Designing a helical binder for acyl carrier protein

This site on a Bacillota acyl carrier protein poses a mixed chemical problem: greasy side chains that need covering lie among acidic and basic ones that need water or a partner.

Target sequence: MMSRKEIMDKIQDIFRNNFDDDTLIITESTSAQDIEDWDSFEQMRLIVAMEHEFKIKLDIRAVAALKDVGDMSRLIEKKLSIAQ

Starting binder: NDDDDDEAAILIIIVADGLKKLRRMLDSLKNFNVSPSVRKRLEQRINYIERAFKEALKKEDDDNFIDDLRQLILMIAAVVDFIKRLIKEIKAQ

The binder's first helix runs past the target's Arg61, Ile60, Met44, Phe41 and Ser40 to the acidic Asp39 and Glu42. Its third helix meets the target's Phe41, Arg45 and Asp20. All structures and binding effects here come from computational prediction, with no laboratory measurement. Each variant is compared with the parent sequence, the best design so far, and every substitution is in the binder.

Problem: Rank the variant with tyrosine in place of both Asp3 and Lys21 against the parent sequence: which is predicted to bind more strongly?

Solution: The parent, by far, and the variant cannot be placed reliably. Asp3 hydrogen-bonds to the target's Arg61, while Lys21 forms salt bridges with the target's Asp39 and Glu42. Neutral tyrosines probably forfeit useful charge pairing.

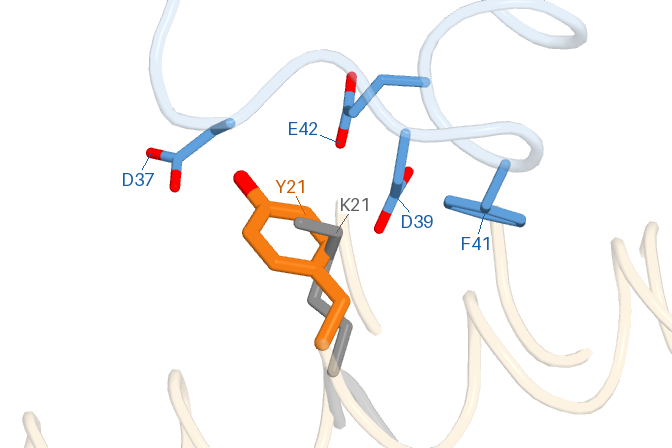
Tyrosine in place of Lys21 near the target's Asp39, Phe41 and Glu42, with the old side chain gray, the new one orange and target residues blue. The close-ups each come from a single predicted structure, whose polar contacts are dashed; some don't hold up in repeat predictions, and the text doesn't count them.

Problem: With glutamate in place of Asp6 and phenylalanine in place of Val80, is the binder expected to hold on more tightly?

Solution: Seemingly not; its predicted grip loosens. Glu6 adds a salt bridge to the target's Arg61, and Phe80 extends beyond the target's Phe41 to Arg45. The binder's Ile10, however, leaves the target's Ala64. The ring may be too bulky, though neither substitution is isolated.

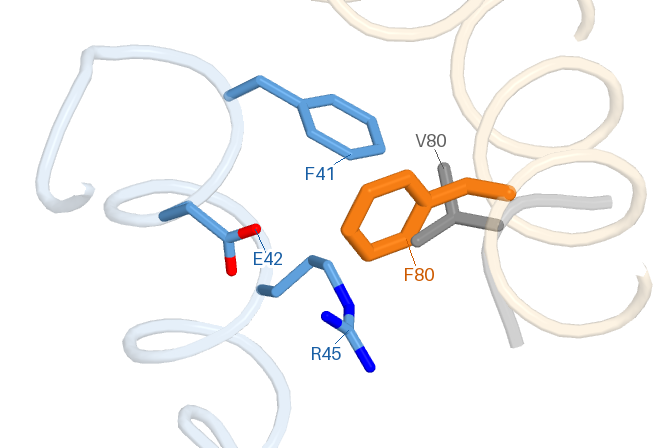
Phenylalanine in place of Val80, beside the target's Phe41 and Arg45.

Problem: Does valine in place of Ile14 make a tighter or a looser modelled binder?

Solution: Tighter, and this variant becomes the parent. Valine keeps isoleucine's contacts with the target's Ser40, Phe41 and Met44, while the binder's Ile10 loses the target's Ala64. The contacts do not explain the gain; perhaps the smaller side chain seats more easily.

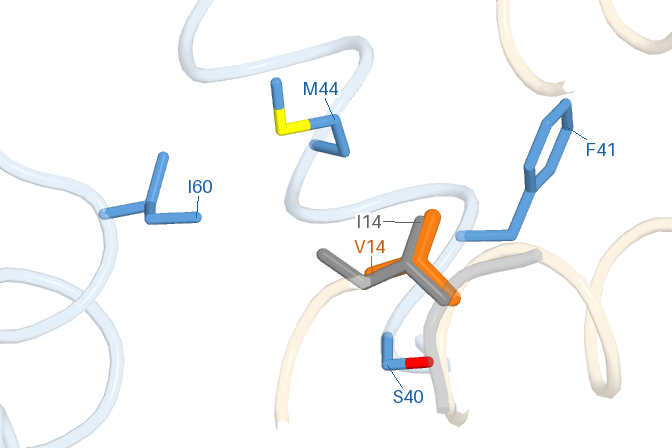
Valine in place of Ile14, among the target's Ser40, Phe41 and Met44.

Problem: Which is predicted to bind more strongly, the parent or a variant with leucine in place of Asp3 and lysine in place of Glu7?

Solution: The parent. Leu3 still touches the target's Arg61 but loses aspartate's hydrogen bond and salt bridge, and Lys7 gives up the contact with the target's Ile60. Removing acids near an arginine plausibly costs attraction.

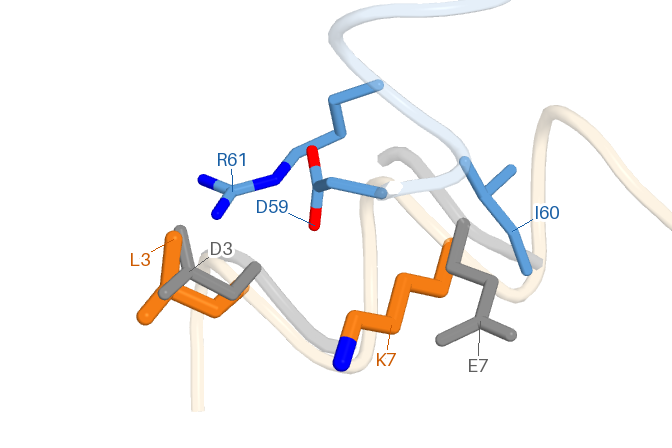
Leucine in place of Asp3 and lysine in place of Glu7, near the target's Ile60 and Arg61.

Problem: Does the computed grip tighten with serine in place of Asp3 and tyrosine in place of Gly18?

Solution: No, the predicted grip is much looser, with no dependable binding arrangement. Serine lacks the charge to pair with the target's Arg61. Gly18 grazes the target's Phe41, so a large ring there may collide with it.

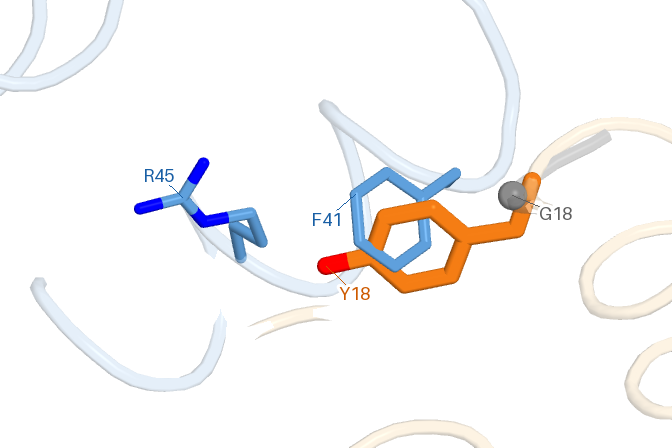
Tyrosine in place of Gly18, overlaid on the parent's pose, near the target's Phe41 and Arg45.

Problem: With glycine in place of Asp17 and leucine in place of Arg70, is modelled binding tighter or looser?

Solution: Much looser. Gly17 loses the hydrogen bond to the target's Ser40, and Leu70 loses arginine's faint contact with the target's Met44 and Ile60. The binder's Glu7 and Lys84 also part from the target's Ile60 and Asp20, respectively. Glycine may additionally weaken the helix.

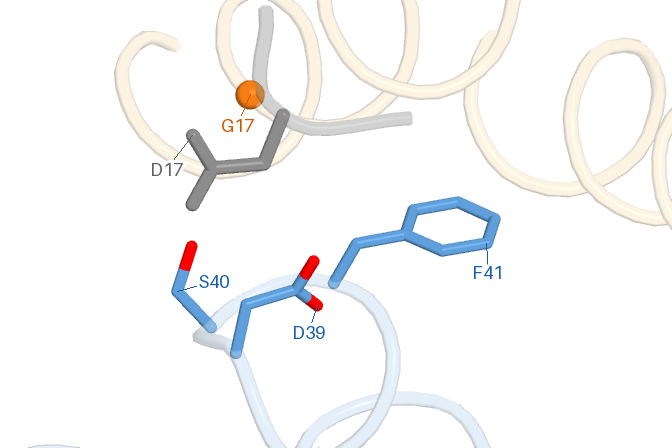
Glycine in place of Asp17, near the target's Asp39 and Ser40.

Problem: How does predicted binding rank against the parent with tryptophan in place of Ile76 and glutamate in place of Lys88?

Solution: The parent appears far stronger, and the variant's position is uncertain. Ile76 rests against the target's Phe41, where tryptophan may not fit. Glu88 replaces a salt bridge to the target's Asp20 with likely repulsion.

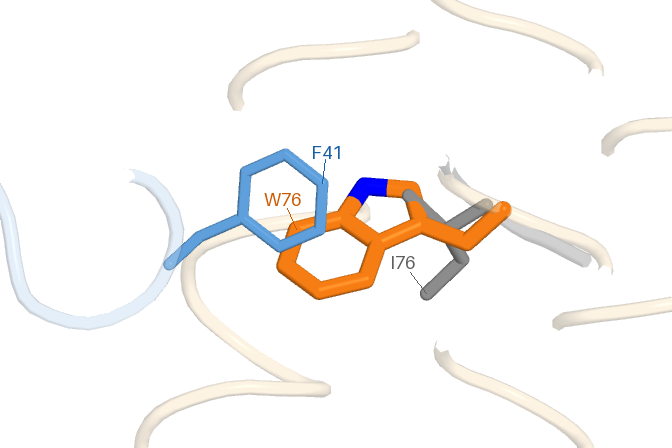
Tryptophan in place of Ile76, overlaid on the parent's pose, beside the target's Phe41.

Problem: Is a variant with valine in place of both Ile10 and Ile73 expected to hold on more tightly?

Solution: Seemingly not; its predicted grip loosens sharply. Val10 keeps the target's Ile60 but no longer reaches Arg61. Position 73 only brushes the target's Phe41 and Met44 either way. The shorter side chains may leave gaps at the interface or within the binder.

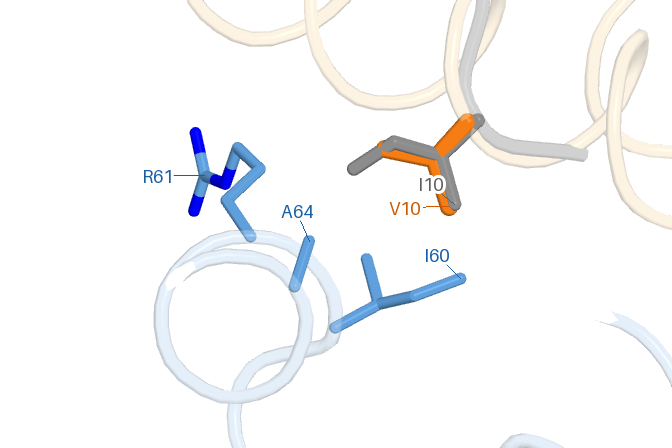
Valine in place of Ile10, near the target's Ile60, Arg61 and Ala64.

Problem: Do proline in place of Asp3 and alanine in place of Val80 give a tighter or a looser predicted binder?

Solution: Looser. Pro3 loses the polar bonds to the target's Arg61, and Ala80 no longer covers the target's Phe41. The salt bridge from the binder's Lys84 to the target's Asp20 also disappears. Either substitution could be responsible.

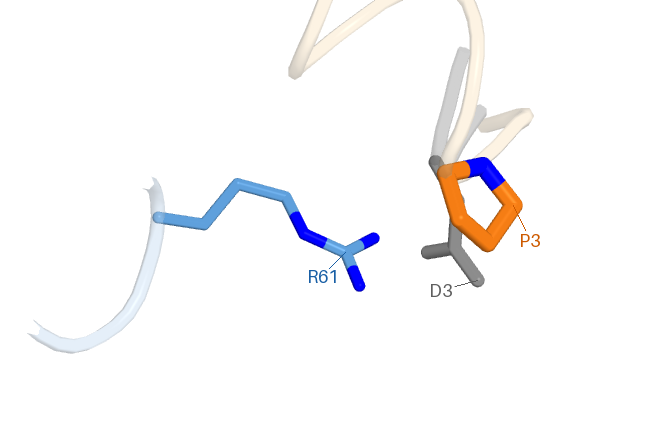
Proline in place of Asp3, beside the target's Arg61.

Problem: Rank the variant with glutamate in place of Asp6 and methionine in place of Leu74 against the parent: which has stronger computed binding?

Solution: The variant appears stronger, so both substitutions carry forward. Glu6 lies against the target's Arg61 as aspartate does, and neither residue at 74 makes lasting target contact. The binder's Asp17 newly touches the target's Asp39. These contacts leave the gain unexplained.

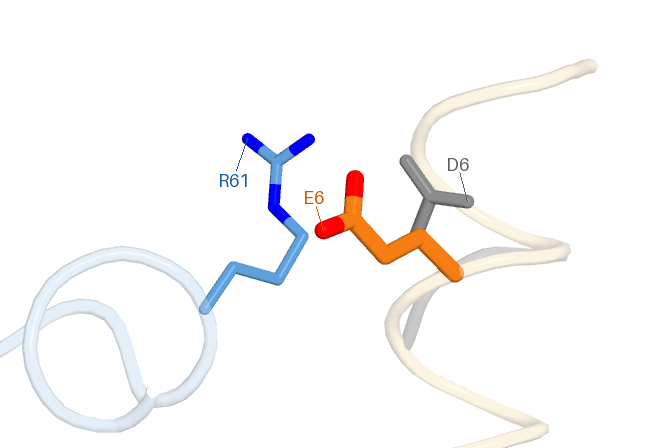
Glutamate in place of Asp6, beside the target's Arg61.

Problem: Does aspartate in place of Glu7 tighten the modelled hold?

Solution: No, the modelled hold weakens greatly. Asp7 gains a salt bridge with the target's Arg61 but abandons the target's Ile60. Since lysine also misses that contact, the position seems to need glutamate's combination of reach and charge.

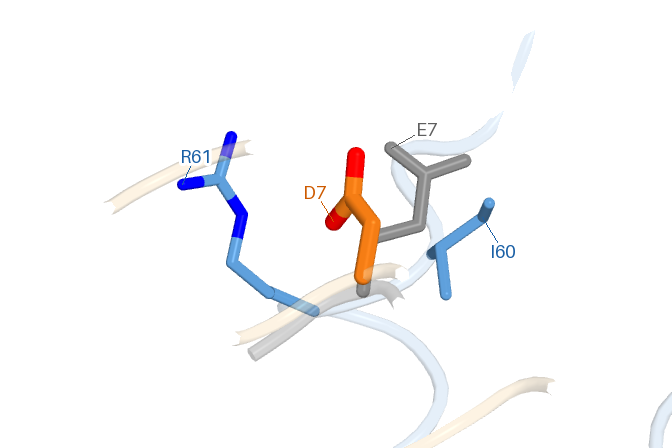
Aspartate in place of Glu7, near the target's Ile60 and Arg61.

Problem: With methionine in place of Glu7 and tyrosine in place of Val14, is predicted binding tighter or looser?

Solution: Far looser, and no trustworthy complex emerges. Val14 nestles against the target's Ser40, Phe41 and Met44, where tyrosine probably lacks room. Methionine also removes the acid beside the target's Ile60, so the blame cannot be divided.

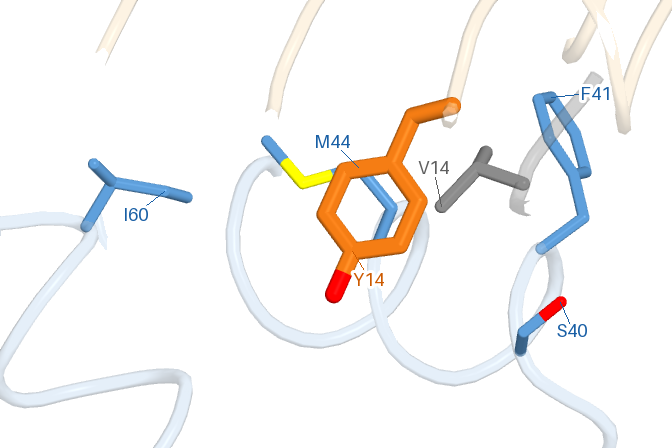
Tyrosine in place of Val14, among the target's Ser40, Phe41 and Met44.

Problem: Which is expected to bind more strongly, the parent or a variant with asparagine in place of Asp3 and proline in place of Asp17?

Solution: The parent, by a wide margin. Asn3 trades a salt bridge with the target's Arg61 for a hydrogen bond. Pro17 loses hydrogen bonding to the target's Ser40 and, lacking a backbone amide hydrogen, may distort the helix.

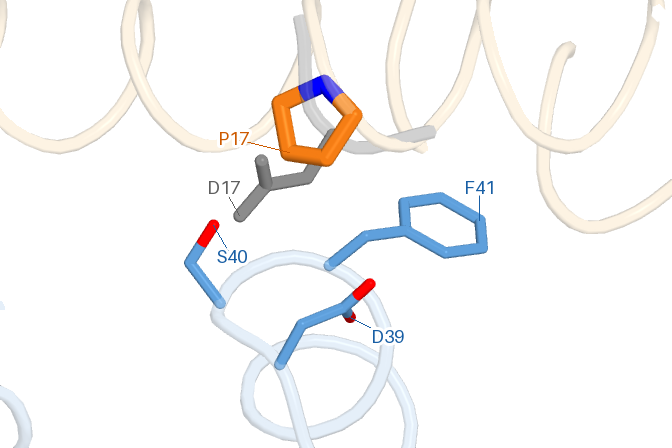
Proline in place of Asp17, near the target's Asp39, Ser40 and Phe41.

Problem: Is the predicted grip tighter with leucine in place of Ile73 and phenylalanine in place of Val80?

Solution: Seemingly not; it loosens greatly. Leu73 presses closer to the target's Phe41 and Met44, and Phe80 adds the target's Arg45. Meanwhile, the binder's Ile13 loses its backbone hydrogen bond to the target's Ser40. Extra bulk may be displacing the first helix.

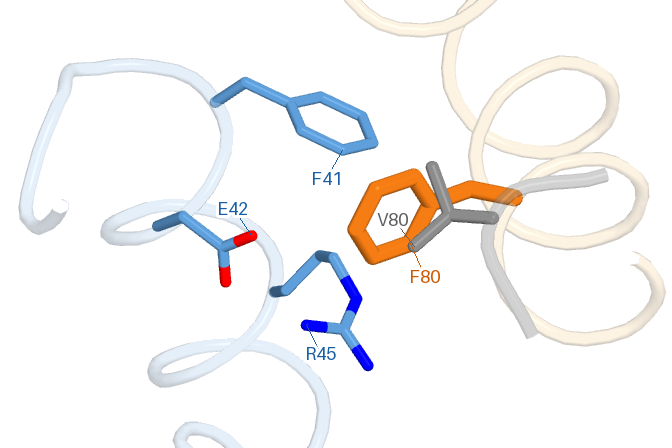
Phenylalanine in place of Val80, near the target's Phe41, Glu42 and Arg45.

Problem: Do lysine in place of Ile13 and isoleucine in place of Ala77 make a tighter or a looser modelled binder?

Solution: Tighter, and both join the parent sequence. Alanine only skims the target's Phe41, whereas Ile77 lies against both Phe41 and Arg45, and the binder's Met74 now reaches the target's Val48. Lys13 loses the backbone hydrogen bond to the target's Ser40. Filling spare room at 77 plausibly helps, though its share is not isolated.

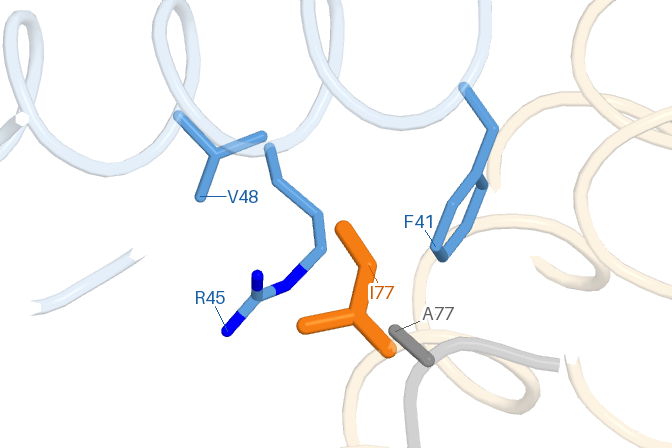
Isoleucine in place of Ala77, near the target's Phe41, Arg45 and Val48.

Problem: Rank leucine in place of Val80 against the parent: which is predicted to bind more strongly?

Solution: The parent. Like phenylalanine, leucine touches the target's Arg45 as well as Phe41, while the binder's Asp17 loses contact with the target's Asp39. This lone substitution suggests that position 80 has little room to spare.

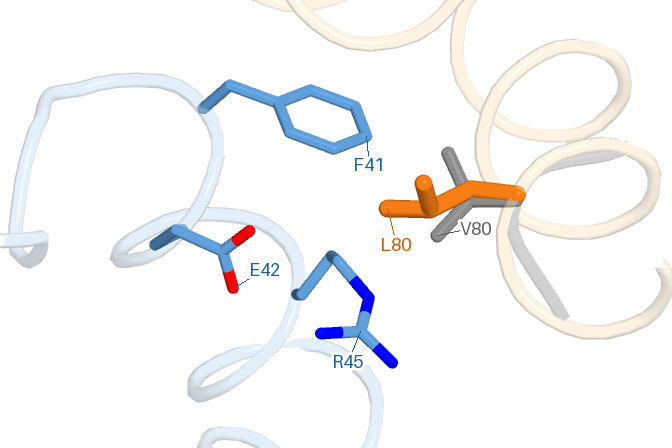
Leucine in place of Val80, beside the target's Phe41 and Arg45.

Problem: With alanine in place of Val80 and arginine in place of Lys91, is the binder expected to hold on more tightly?

Solution: Seemingly not; the expected hold slackens. Ala80 hardly reaches the target's Phe41, and position 91 stays clear of the target either way. Lost nonpolar contact is the likelier cause, suggesting that 80 can be too small as well as too large.

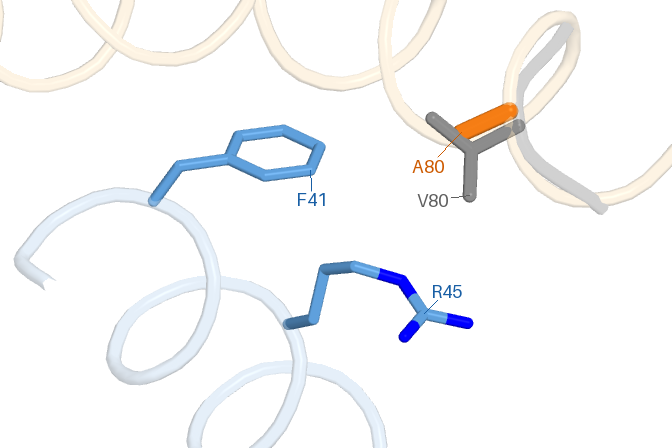
Alanine in place of Val80, near the target's Phe41 and Arg45.

Problem: Does valine in place of Ile87 give tighter or looser computed binding?

Solution: Neither; predicted affinity roughly matches the parent, which is retained. Neither side chain engages the target consistently, so trimming one carbon probably matters little.

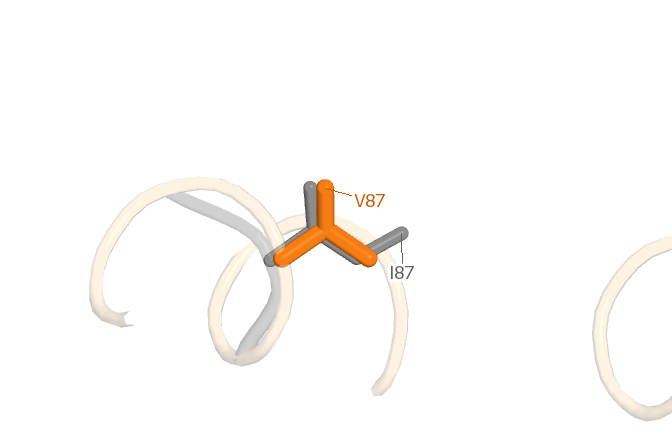
Valine in place of Ile87, with no target residue close enough to draw.

Problem: Which has stronger predicted binding, the parent or a variant with glutamine in place of Glu6 and lysine in place of Ile76?

Solution: The parent appears far stronger. Gln6 still touches the target's Arg61, and Lys76 the target's Phe41, so contacts alone do not explain the drop. Losing an acid beside arginine and putting a charge against a greasy ring may both cost.

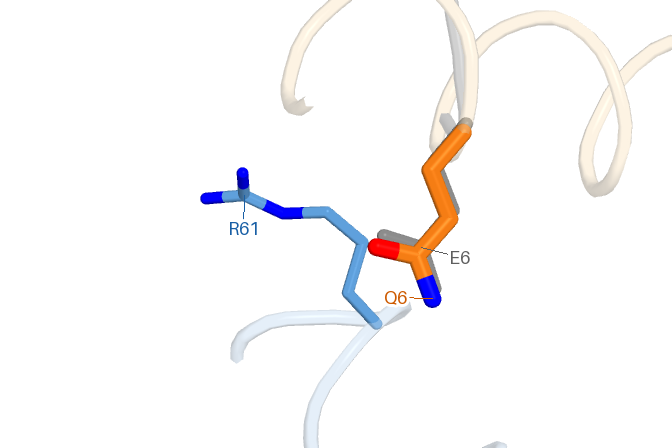
Glutamine in place of Glu6, beside the target's Arg61.

The best design overall carries Glu6, Lys13, Val14, Met74 and Ile77. It is predicted to bind far better than the starting binder, with a confidently modelled interface.

Final binder: NDDDDEEAAILIKVVADGLKKLRRMLDSLKNFNVSPSVRKRLEQRINYIERAFKEALKKEDDDNFIDDLRQLIMMIIAVVDFIKRLIKEIKAQ

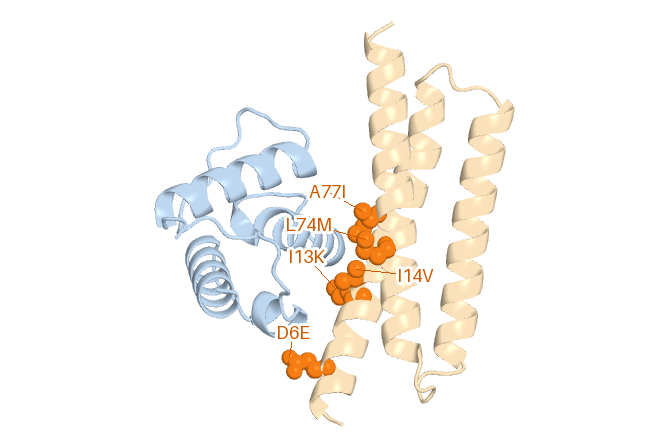
The final complex, with the target pale blue, the binder pale orange and side chains that differ from the start as orange spheres.

The predictions favor closely fitted nonpolar side chains around the target's Phe41: the binder's Val14, Ile76, Ile77 and Val80, with Met74 reaching the target's Val48. Single substitutions support valine over isoleucine at 14 and over leucine at 80. Near the target's Ile60 and Arg61, they favor the binder's Ile10, Leu11 and the acids Asp3, Glu6 and Glu7, with glutamate's length apparently important at 7.

The favored design also keeps polar partners: the binder's Asp17 for the target's Ser40, Lys21 for the target's Glu42, Asp81 for the target's Arg45 and Lys84 for the target's Asp20. Mostly on the evidence of paired substitutions, the predictions argue against aromatic rings at binder positions 14, 18, 21, 76 and 80, alanine at 80, glycine or proline at 17, a charge at 76, and removing the acids near the target's Arg61. Here they favor a good fit over simply adding contacts.